Antibody Variants Against a Bacterial Glyoxalase-Family Protein

The target is a bacterial glyoxalase/fosfomycin resistance/dioxygenase domain-containing protein.

Target sequence: MYLGHFSVSLAVKDIRKSLTFYEALGFEKLDGDVEQNWLILKSGEAKIGLFQGMFEEDLLTFNPSDARALEKALKDKGIEPETGTSGDEGPAHFVLKDPDGRTILVDQF

Starting antibody Fv, with heavy chain (HC) and light chain (LC) each numbered sequentially: VH: EVQLVQSGAEVKKPGSSVKVSCKASGGTSFTNKISWVRQAPGQGLEWMGVIKPKFGITNYAQKFQGRVTITADESTSTAYMELSSLRSEDTAVYYCARRSIFFPFFAYWGQGTLVTVSS VL: NFMLTQPHSVSESPGKTVTISCTRSSGSIGSNYVQWYQQRPGSAPTTVIYEDSERPSGVPDRFSGSIDSSSNSASLTISGLKTEDEADYYCQSLDVSLNEYVFGGGTKLTVL

Computed backbone of the complex, before any changes:
Amino acid sequence: MYLGHFSVSLAVKDIRKSLTFYEALGFEKLDGDVEQNWLILKSGEAKIGLFQGMFEEDLLTFNPSDARALEKALKDKGIEPETGTSGDEGPAHFVLKDPDGRTILVDQF
Amino acid sequence: EVQLVQSGAEVKKPGSSVKVSCKASGGTSFTNKISWVRQAPGQGLEWMGVIKPKFGITNYAQKFQGRVTITADESTSTAYMELSSLRSEDTAVYYCARRSIFFPFFAYWGQGTLVTVSS
Amino acid sequence: NFMLTQPHSVSESPGKTVTISCTRSSGSIGSNYVQWYQQRPGSAPTTVIYEDSERPSGVPDRFSGSIDSSSNSASLTISGLKTEDEADYYCQSLDVSLNEYVFGGGTKLTVL
């Protein structure tokens, strides 16, 4: 089972201060606009999103090639998504909660 | 299979406006962006602007600033592009395209909407 | 801001290899990732390369992308050319300073 590329979306209190911090770690801006309170940063394979005032908790994201097959495989293992996929084909996503309540988005393009 | 379904072709007079819709199947998430790209007959692709539907945040190409308005309705998973003050050179096929915030490519494209501006 | 310049057309025989260039007018080609799109007549574009050299699922490995810093360009290379590869090809990159997506002018590939 492969969930695809991983990224994390971080809810930040001060996006300018966060940008300075992650730039010091060697991250570079890939997309976004600090004046619009969102940024996507990259360091090698690592991608992080910084979002100010858009959501309350950090979000783990995976981009698989087949979210519906993954959802089925996880259900077969007794893992029930909080929000399941819809339809039979095309883009799909489902949402999991881990045992500590962390939100995981599995999002197929 | 088409994941983005656009409204049908339109014929418009100069000086009027057009509003093209783009419905995303499977809904949208906060990690998705919808861009609008047009293509005049025999010409290349031209990016017009983008919306992050969950947040309502838009960016427009400088060329279209002041004439284009991009909106989204999360309840219907539909994005809209409105282009005002139409001219004959706005005759084009208008595409919507979807990408993740984290990946810099347009993963899915709508089928295109031909807008003809006849003078 | 910058422009991406592509040749108007290229042609090659089935089974051969073609390379389509995408030259950035100002600033470094390496400043942001380059994407490549294929558009067949009457159809919407589809992605064949993203992030300089990555292939989406379903794109055959005979499609490859590369960056050449010395010529300030990106290249799409298609080996083992097939007649179904006949299409228009566009490179694309983000202008981070303007938050605008820039497309190249497009290249018509003819497979003779």

All structures and binding outcomes here are computed predictions rather than measurements.

Problem: The starting design is the first parent, the best design so far, against which a step is judged. What does HC K33R + LC L94V do to it?

Solution: Predicted binding is far weaker, so the parent stays. In the parent, HC Lys33 forms a salt bridge with target Asp31, which LC Leu94 also touches. The variant cannot be placed reliably on the target, so its contacts offer no explanation.

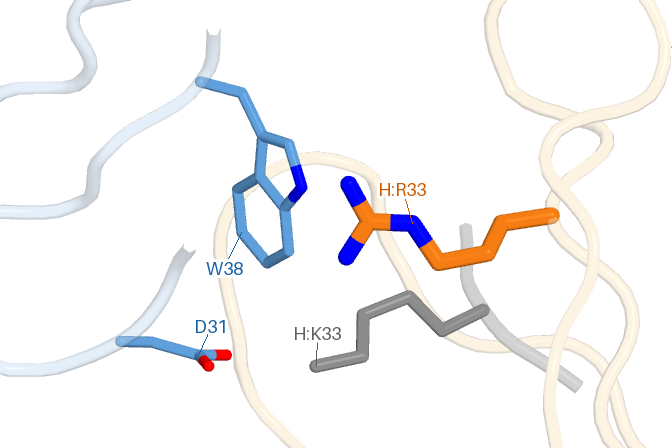
HC K33R near target Asp31 and Trp38, with the old side chain gray, the new one orange and target residues blue. Here and below, any dashes link polar atoms that lie close in one sampled model; the text counts only contacts that most of the models share.

Problem: How does HC F102L + LC N32S fare?

Solution: Predicted affinity decreases sharply, and the pair is dropped. HC Phe102 lies against target Ser7, Ile40 and the Lys47 to Gly49 strand, while LC Asn32 hydrogen-bonds to the backbone of target Leu30. With no trustworthy model of the new complex, either replacement could be responsible.

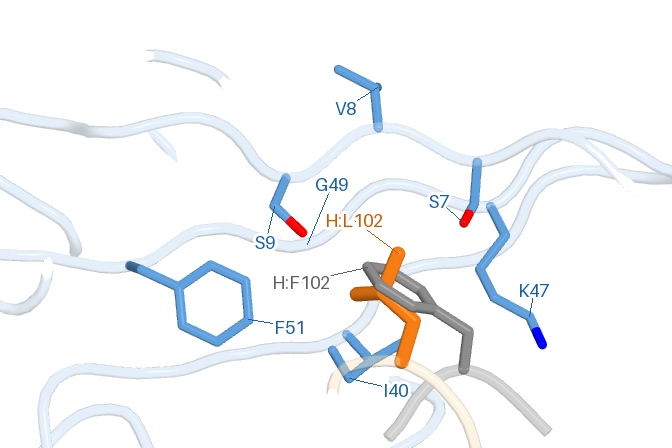
HC F102L near target Ser7, Ile40, Lys47 and Gly49.

Problem: What follows from HC F30Y + HC N59P?

Solution: This step is predicted to be highly damaging and is not kept. HC Phe30 contacts target Ser9, Phe55 and Leu59, whereas HC Asn59 only grazes target Asp33 and Gln36. The variant's position is too uncertain to show what the added hydroxyl or the proline does.

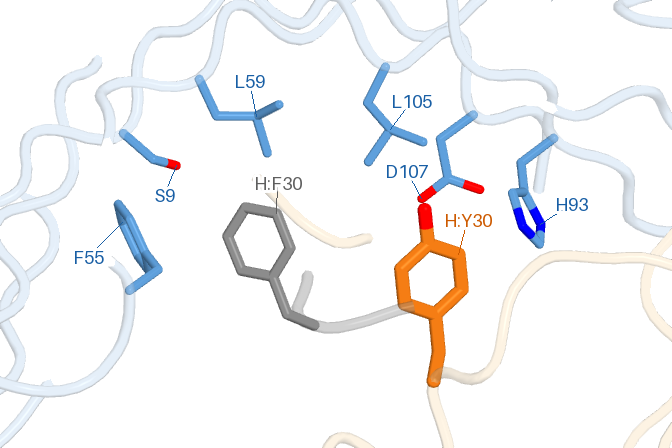
HC F30Y, laid onto the parent's pose, near target Ser9, Phe55 and Leu59.

Problem: What happens with HC F30P + HC K52F?

Solution: Predicted affinity increases greatly, and this variant becomes the parent. HC Pro30 rests on target Leu105 in place of the phenylalanine's partners. HC Phe52 keeps the lysine's contact with target Trp38 and adds target Phe51, while HC Phe55 now meets target Phe55. A ring plausibly suits this aromatic patch better than a charged amine, though neither replacement is tested alone.

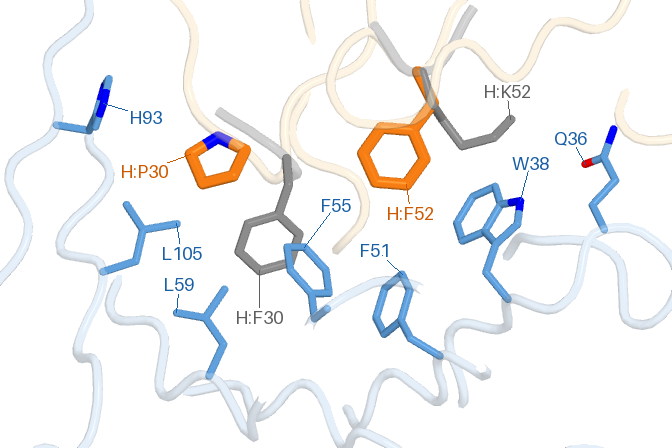
HC F30P + HC K52F near target Trp38, Phe51, Phe55 and Leu105.

Problem: What is the effect of HC K33L alone?

Solution: It is predicted to improve binding and is carried forward. HC Lys33 pairs with target Asp31 and leans on target Trp38; leucine only brushes both. Elsewhere, LC Asn99 gains a hydrogen bond to target Lys29. Since HC Arg99 also pairs with that aspartate, the lysine's salt bridge may not repay the cost of stripping water from its charge.

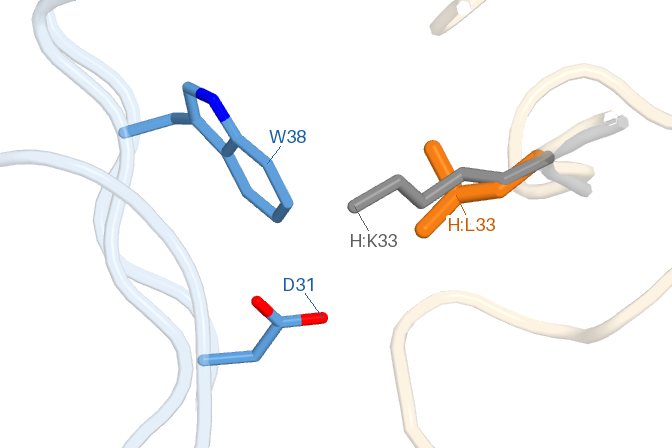
HC K33L beside target Asp31 and Trp38.

Problem: How does HC T28I + LC V96T compare with this parent?

Solution: Predicted binding is stronger, and both replacements join the parent. Their own contacts do not explain why: HC residue 28 still skims target His93, and LC residue 96 keeps its packing and backbone hydrogen bond with target Lys29. HC Asn32 gains a hydrogen bond to target Asp107, which may reflect a small loop adjustment.

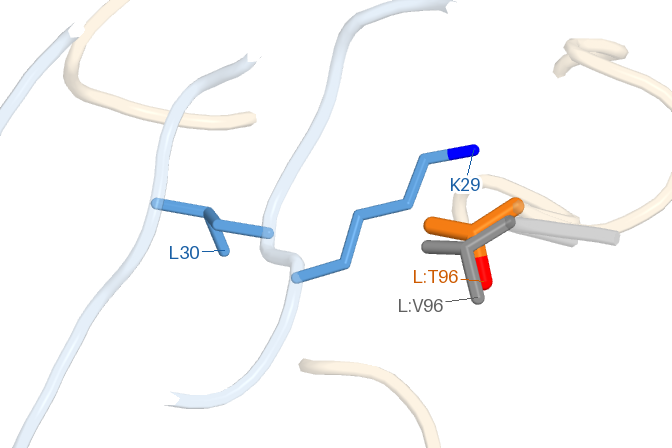
LC V96T beside target Lys29 and Leu30.

Problem: What comes of HC I57P + HC Y108R?

Solution: The pair is predicted to be neutral, so the parent stays. HC Pro57 keeps target Gln36 but loses target Met54, which HC Phe52 picks up. HC Arg108 retains target Pro91 while giving up the tyrosine's contact with target Phe109 and hydrogen bond to target Gln108. Those contacts appear dispensable or compensated here.

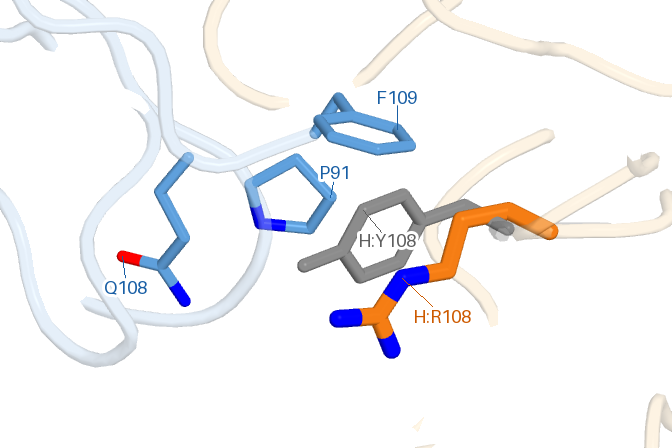
HC Y108R near target Pro91, Gln108 and Phe109.

Problem: What does LC T96W do on its own?

Solution: Predicted affinity is about the same, and threonine stays. Tryptophan spreads across target Lys29 and Leu30 but loses the backbone hydrogen bond to the former, possibly an even trade.

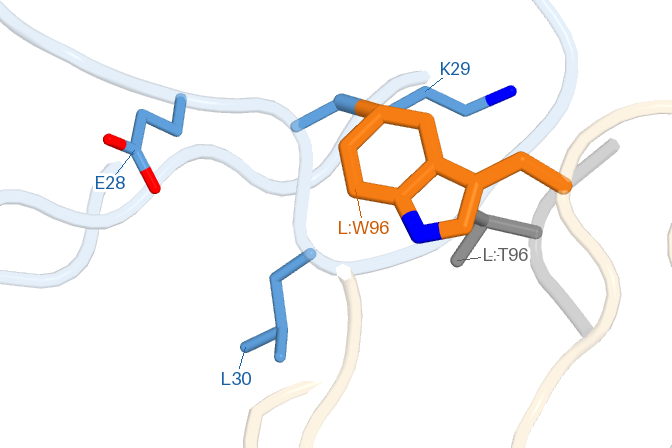
LC T96W near target Glu28, Lys29 and Leu30.

Problem: How does the parent respond to HC G27Y + HC S100G?

Solution: The step is predicted to impair binding severely and is discarded. Both positions touch the target only lightly, before and after. HC Pro30 loses target Phe55, but HC Phe52 and HC Phe102 gain contacts, so the interface gives no clear reason. Removing one glycine and adding another may change the shapes these loops prefer.

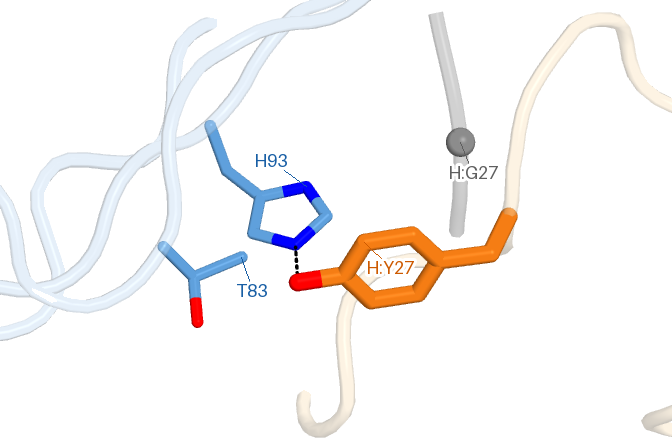
HC G27Y near target Thr83 and His93.

Problem: What about HC S29H?

Solution: Predicted affinity decreases steeply, so serine remains. Histidine still contacts target His93 and Leu105, but presses against target Asp107 without the serine's hydrogen bond. HC Asn32 also loses its bond to that aspartate, and HC Pro30 leaves target Leu105. This part of the first heavy-chain loop seems to need a small hydrogen-bond donor.

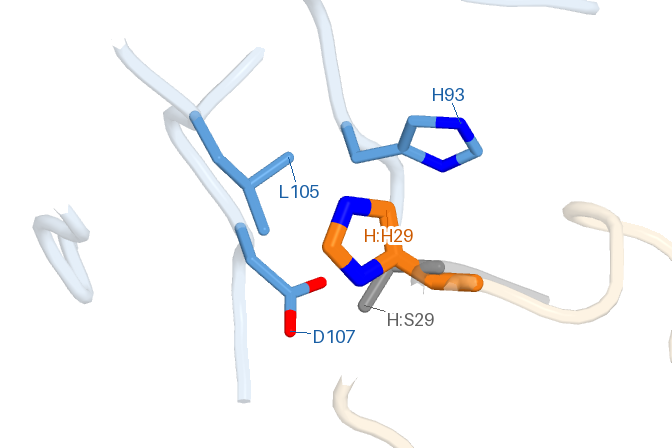
HC S29H near target His93, Leu105 and Asp107.

Problem: Where does HC I57L + LC Y50F lead?

Solution: It is predicted to be tolerated without gain, leaving the parent unchanged. HC Leu57 holds target Gln36 and loses target Met54, while framework residue LC Phe50 meets target Phe109 more fully than tyrosine does. The two small shifts may cancel.

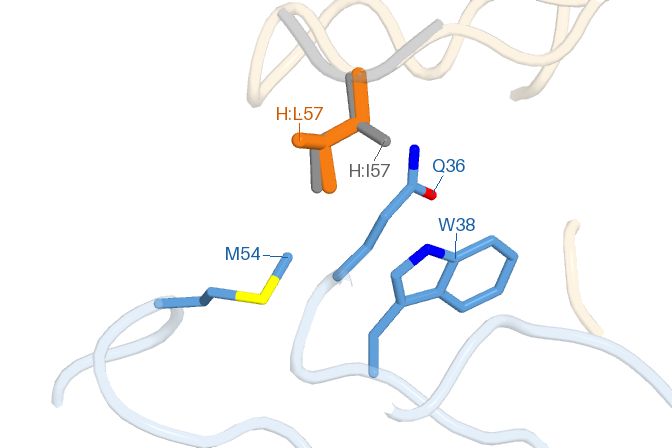
HC I57L near target Gln36, Trp38 and Met54.

Problem: What results from HC L33Y + LC Y33W?

Solution: Predicted binding is weaker, and neither is kept. HC Tyr33 makes fuller contact with target Trp38, LC Trp33 reaches target Lys47 as well as Leu30 and Lys42, and HC Lys54 meets target Phe55. These gains do not explain the decline, although the larger rings may crowd their neighbors.

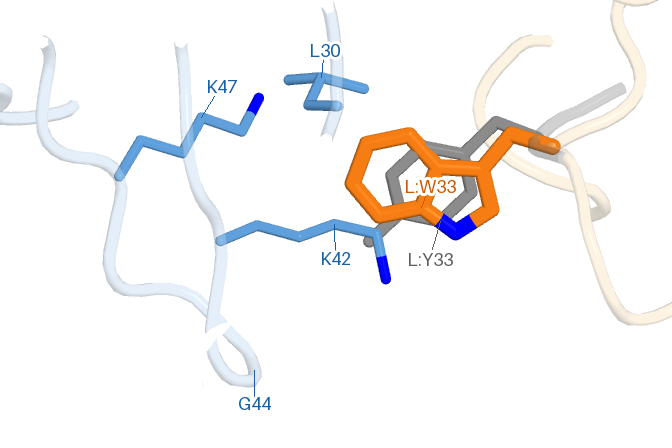
LC Y33W near target Leu30, Lys42 and Lys47.

Problem: How does HC I101W + LC L94M turn out?

Solution: The pair is predicted to be strongly deleterious and is set aside. HC Ile101 fits against target Trp38, Ile40 and Phe51; tryptophan keeps only the last and reaches target Ser9, Phe55 and Leu59. HC Pro30 and HC Thr31 both lose target Leu105. LC Met94 touches target Asp31 as leucine does, so the bulky tryptophan is the likelier, though unproven, cause.

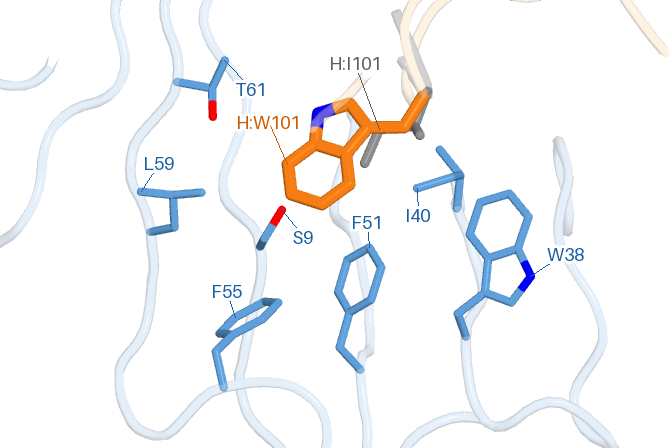
HC I101W among target Ser9, Trp38, Ile40, Phe51, Phe55 and Leu59.

Problem: What is the outcome of HC N32S + LC Y33F?

Solution: Predicted binding hardly changes, and the parent stands. LC Phe33 preserves the contacts with target Leu30 and Lys42, suggesting that the tyrosine hydroxyl adds little. HC Ser32 loses the hydrogen bond to target Asp107, so that bond appears inessential.

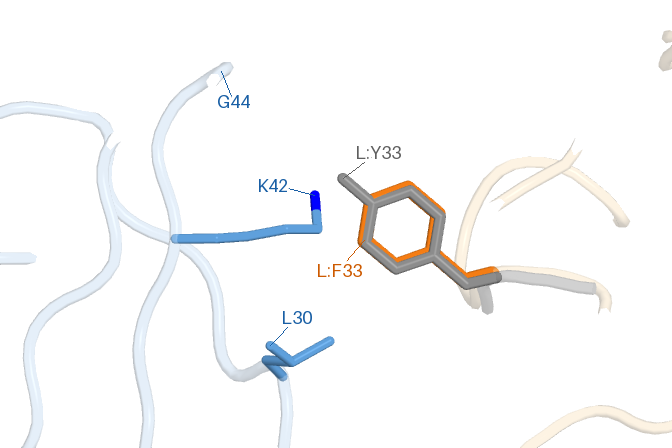
LC Y33F near target Leu30, Lys42 and Gly44.

Problem: What does HC I28D + LC T96W bring?

Solution: Predicted affinity decreases, and the step is rejected. LC Trp96 again trades its backbone bond for broader packing, now on target Lys29, Leu30 and Asp31. Because it is neutral alone, suspicion falls on HC Asp28. That residue still only skims target His93, but HC Asn32 loses its bond to target Asp107. A negative charge may be unwelcome in a loop facing this aspartate.

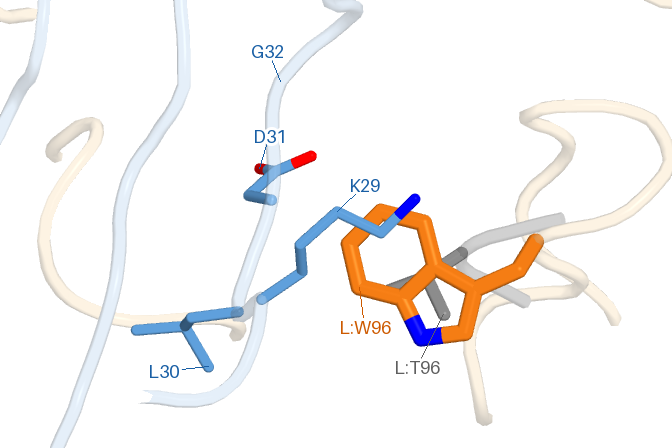
LC T96W near target Lys29, Leu30 and Asp31.

Problem: How does HC F102L + HC Y108A compare?

Solution: Predicted binding is much weaker, so the parent is retained. HC Leu102 keeps the backbone hydrogen bond to target Lys47 but no longer packs against that residue or target Ile40. HC Ala108 loses the tyrosine's hold on target Pro91, Gln108 and Phe109. Both steps containing HC F102L fare badly, suggesting that its ring matters, but neither isolates it.

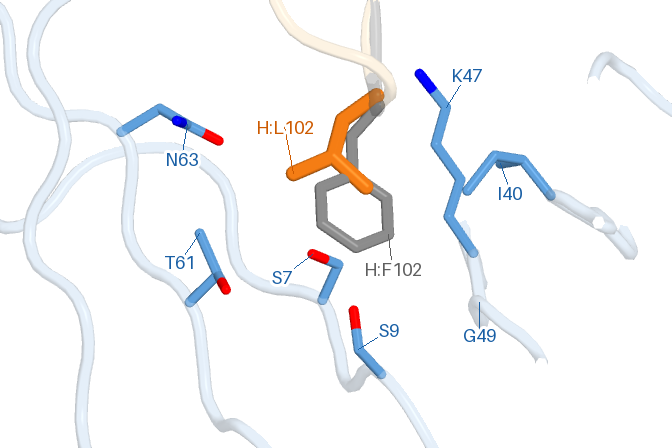
HC F102L near target Ser7, Ile40, Lys47 and Thr61.

Problem: What does HC N59P do by itself?

Solution: It is predicted to impair binding and is not adopted. In this parent HC Asn59 hydrogen-bonds to target Gln36, which proline merely grazes. The missing amide is a likely cause, and proline may also strain the backbone.

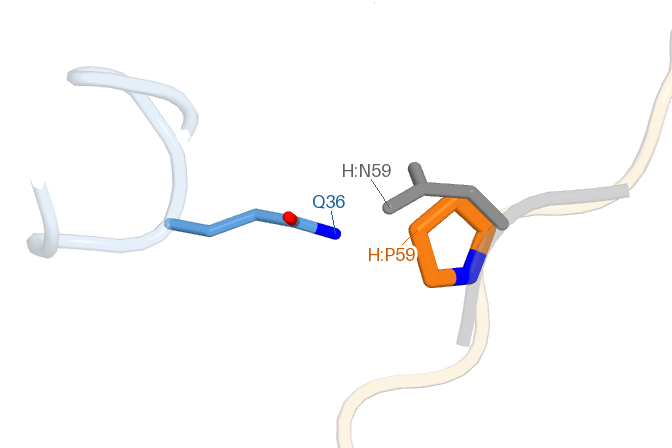
HC N59P beside target Gln36.

The best design overall carries HC T28I + HC F30P + HC K33L + HC K52F + LC V96T. Its predicted binding is far stronger than the starting design's, and its interface is modelled with confidence.

Final sequence: VH: EVQLVQSGAEVKKPGSSVKVSCKASGGISPTNLISWVRQAPGQGLEWMGVIFPKFGITNYAQKFQGRVTITADESTSTAYMELSSLRSEDTAVYYCARRSIFFPFFAYWGQGTLVTVSS VL: NFMLTQPHSVSESPGKTVTISCTRSSGSIGSNYVQWYQQRPGSAPTTVIYEDSERPSGVPDRFSGSIDSSSNSASLTISGLKTEDEADYYCQSLDTSLNEYVFGGGTKLTVL

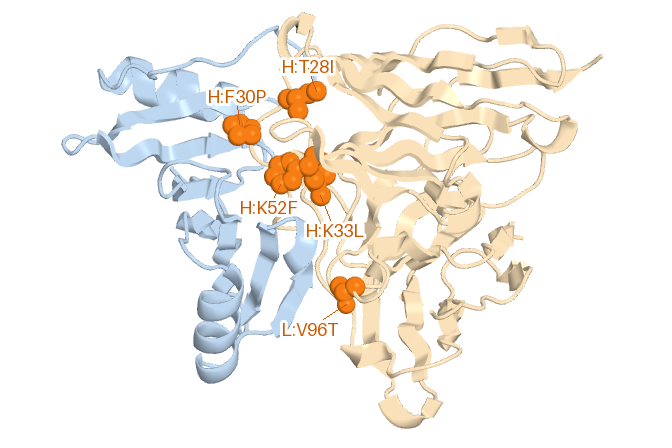
The whole final complex, with the target pale blue, the binder pale orange and side chains that differ from the start as orange spheres.

Against this target, the predictions favor hydrophobic side chains sized to fit its strands: HC Phe52 and HC Ile101 on target Trp38 and Phe51, HC Phe102 on target Ile40 and Lys47, and HC Pro30 on target Leu105. HC Phe103, Phe105 and Tyr108 gather around target Phe109. Polar partners complete the modelled interface. HC Ser29, Thr31 and Arg98 engage target Asp107, HC Arg99 pairs with target Asp31, LC Glu51 pairs with target Lys47, and HC Asn59 bonds to target Gln36.

The predictions prefer leucine to lysine at HC 33 and allow some latitude at HC 32, HC 57 and LC 96. They disfavor a bulky residue at HC 29 and proline at HC 59. Paired replacements also caution, less directly, against an acid at HC 28, tryptophan at HC 101, loss of the ring at HC 102, and glycine exchanges at HC 27 and HC 100. Extra contacts from larger side chains do not by themselves raise predicted affinity.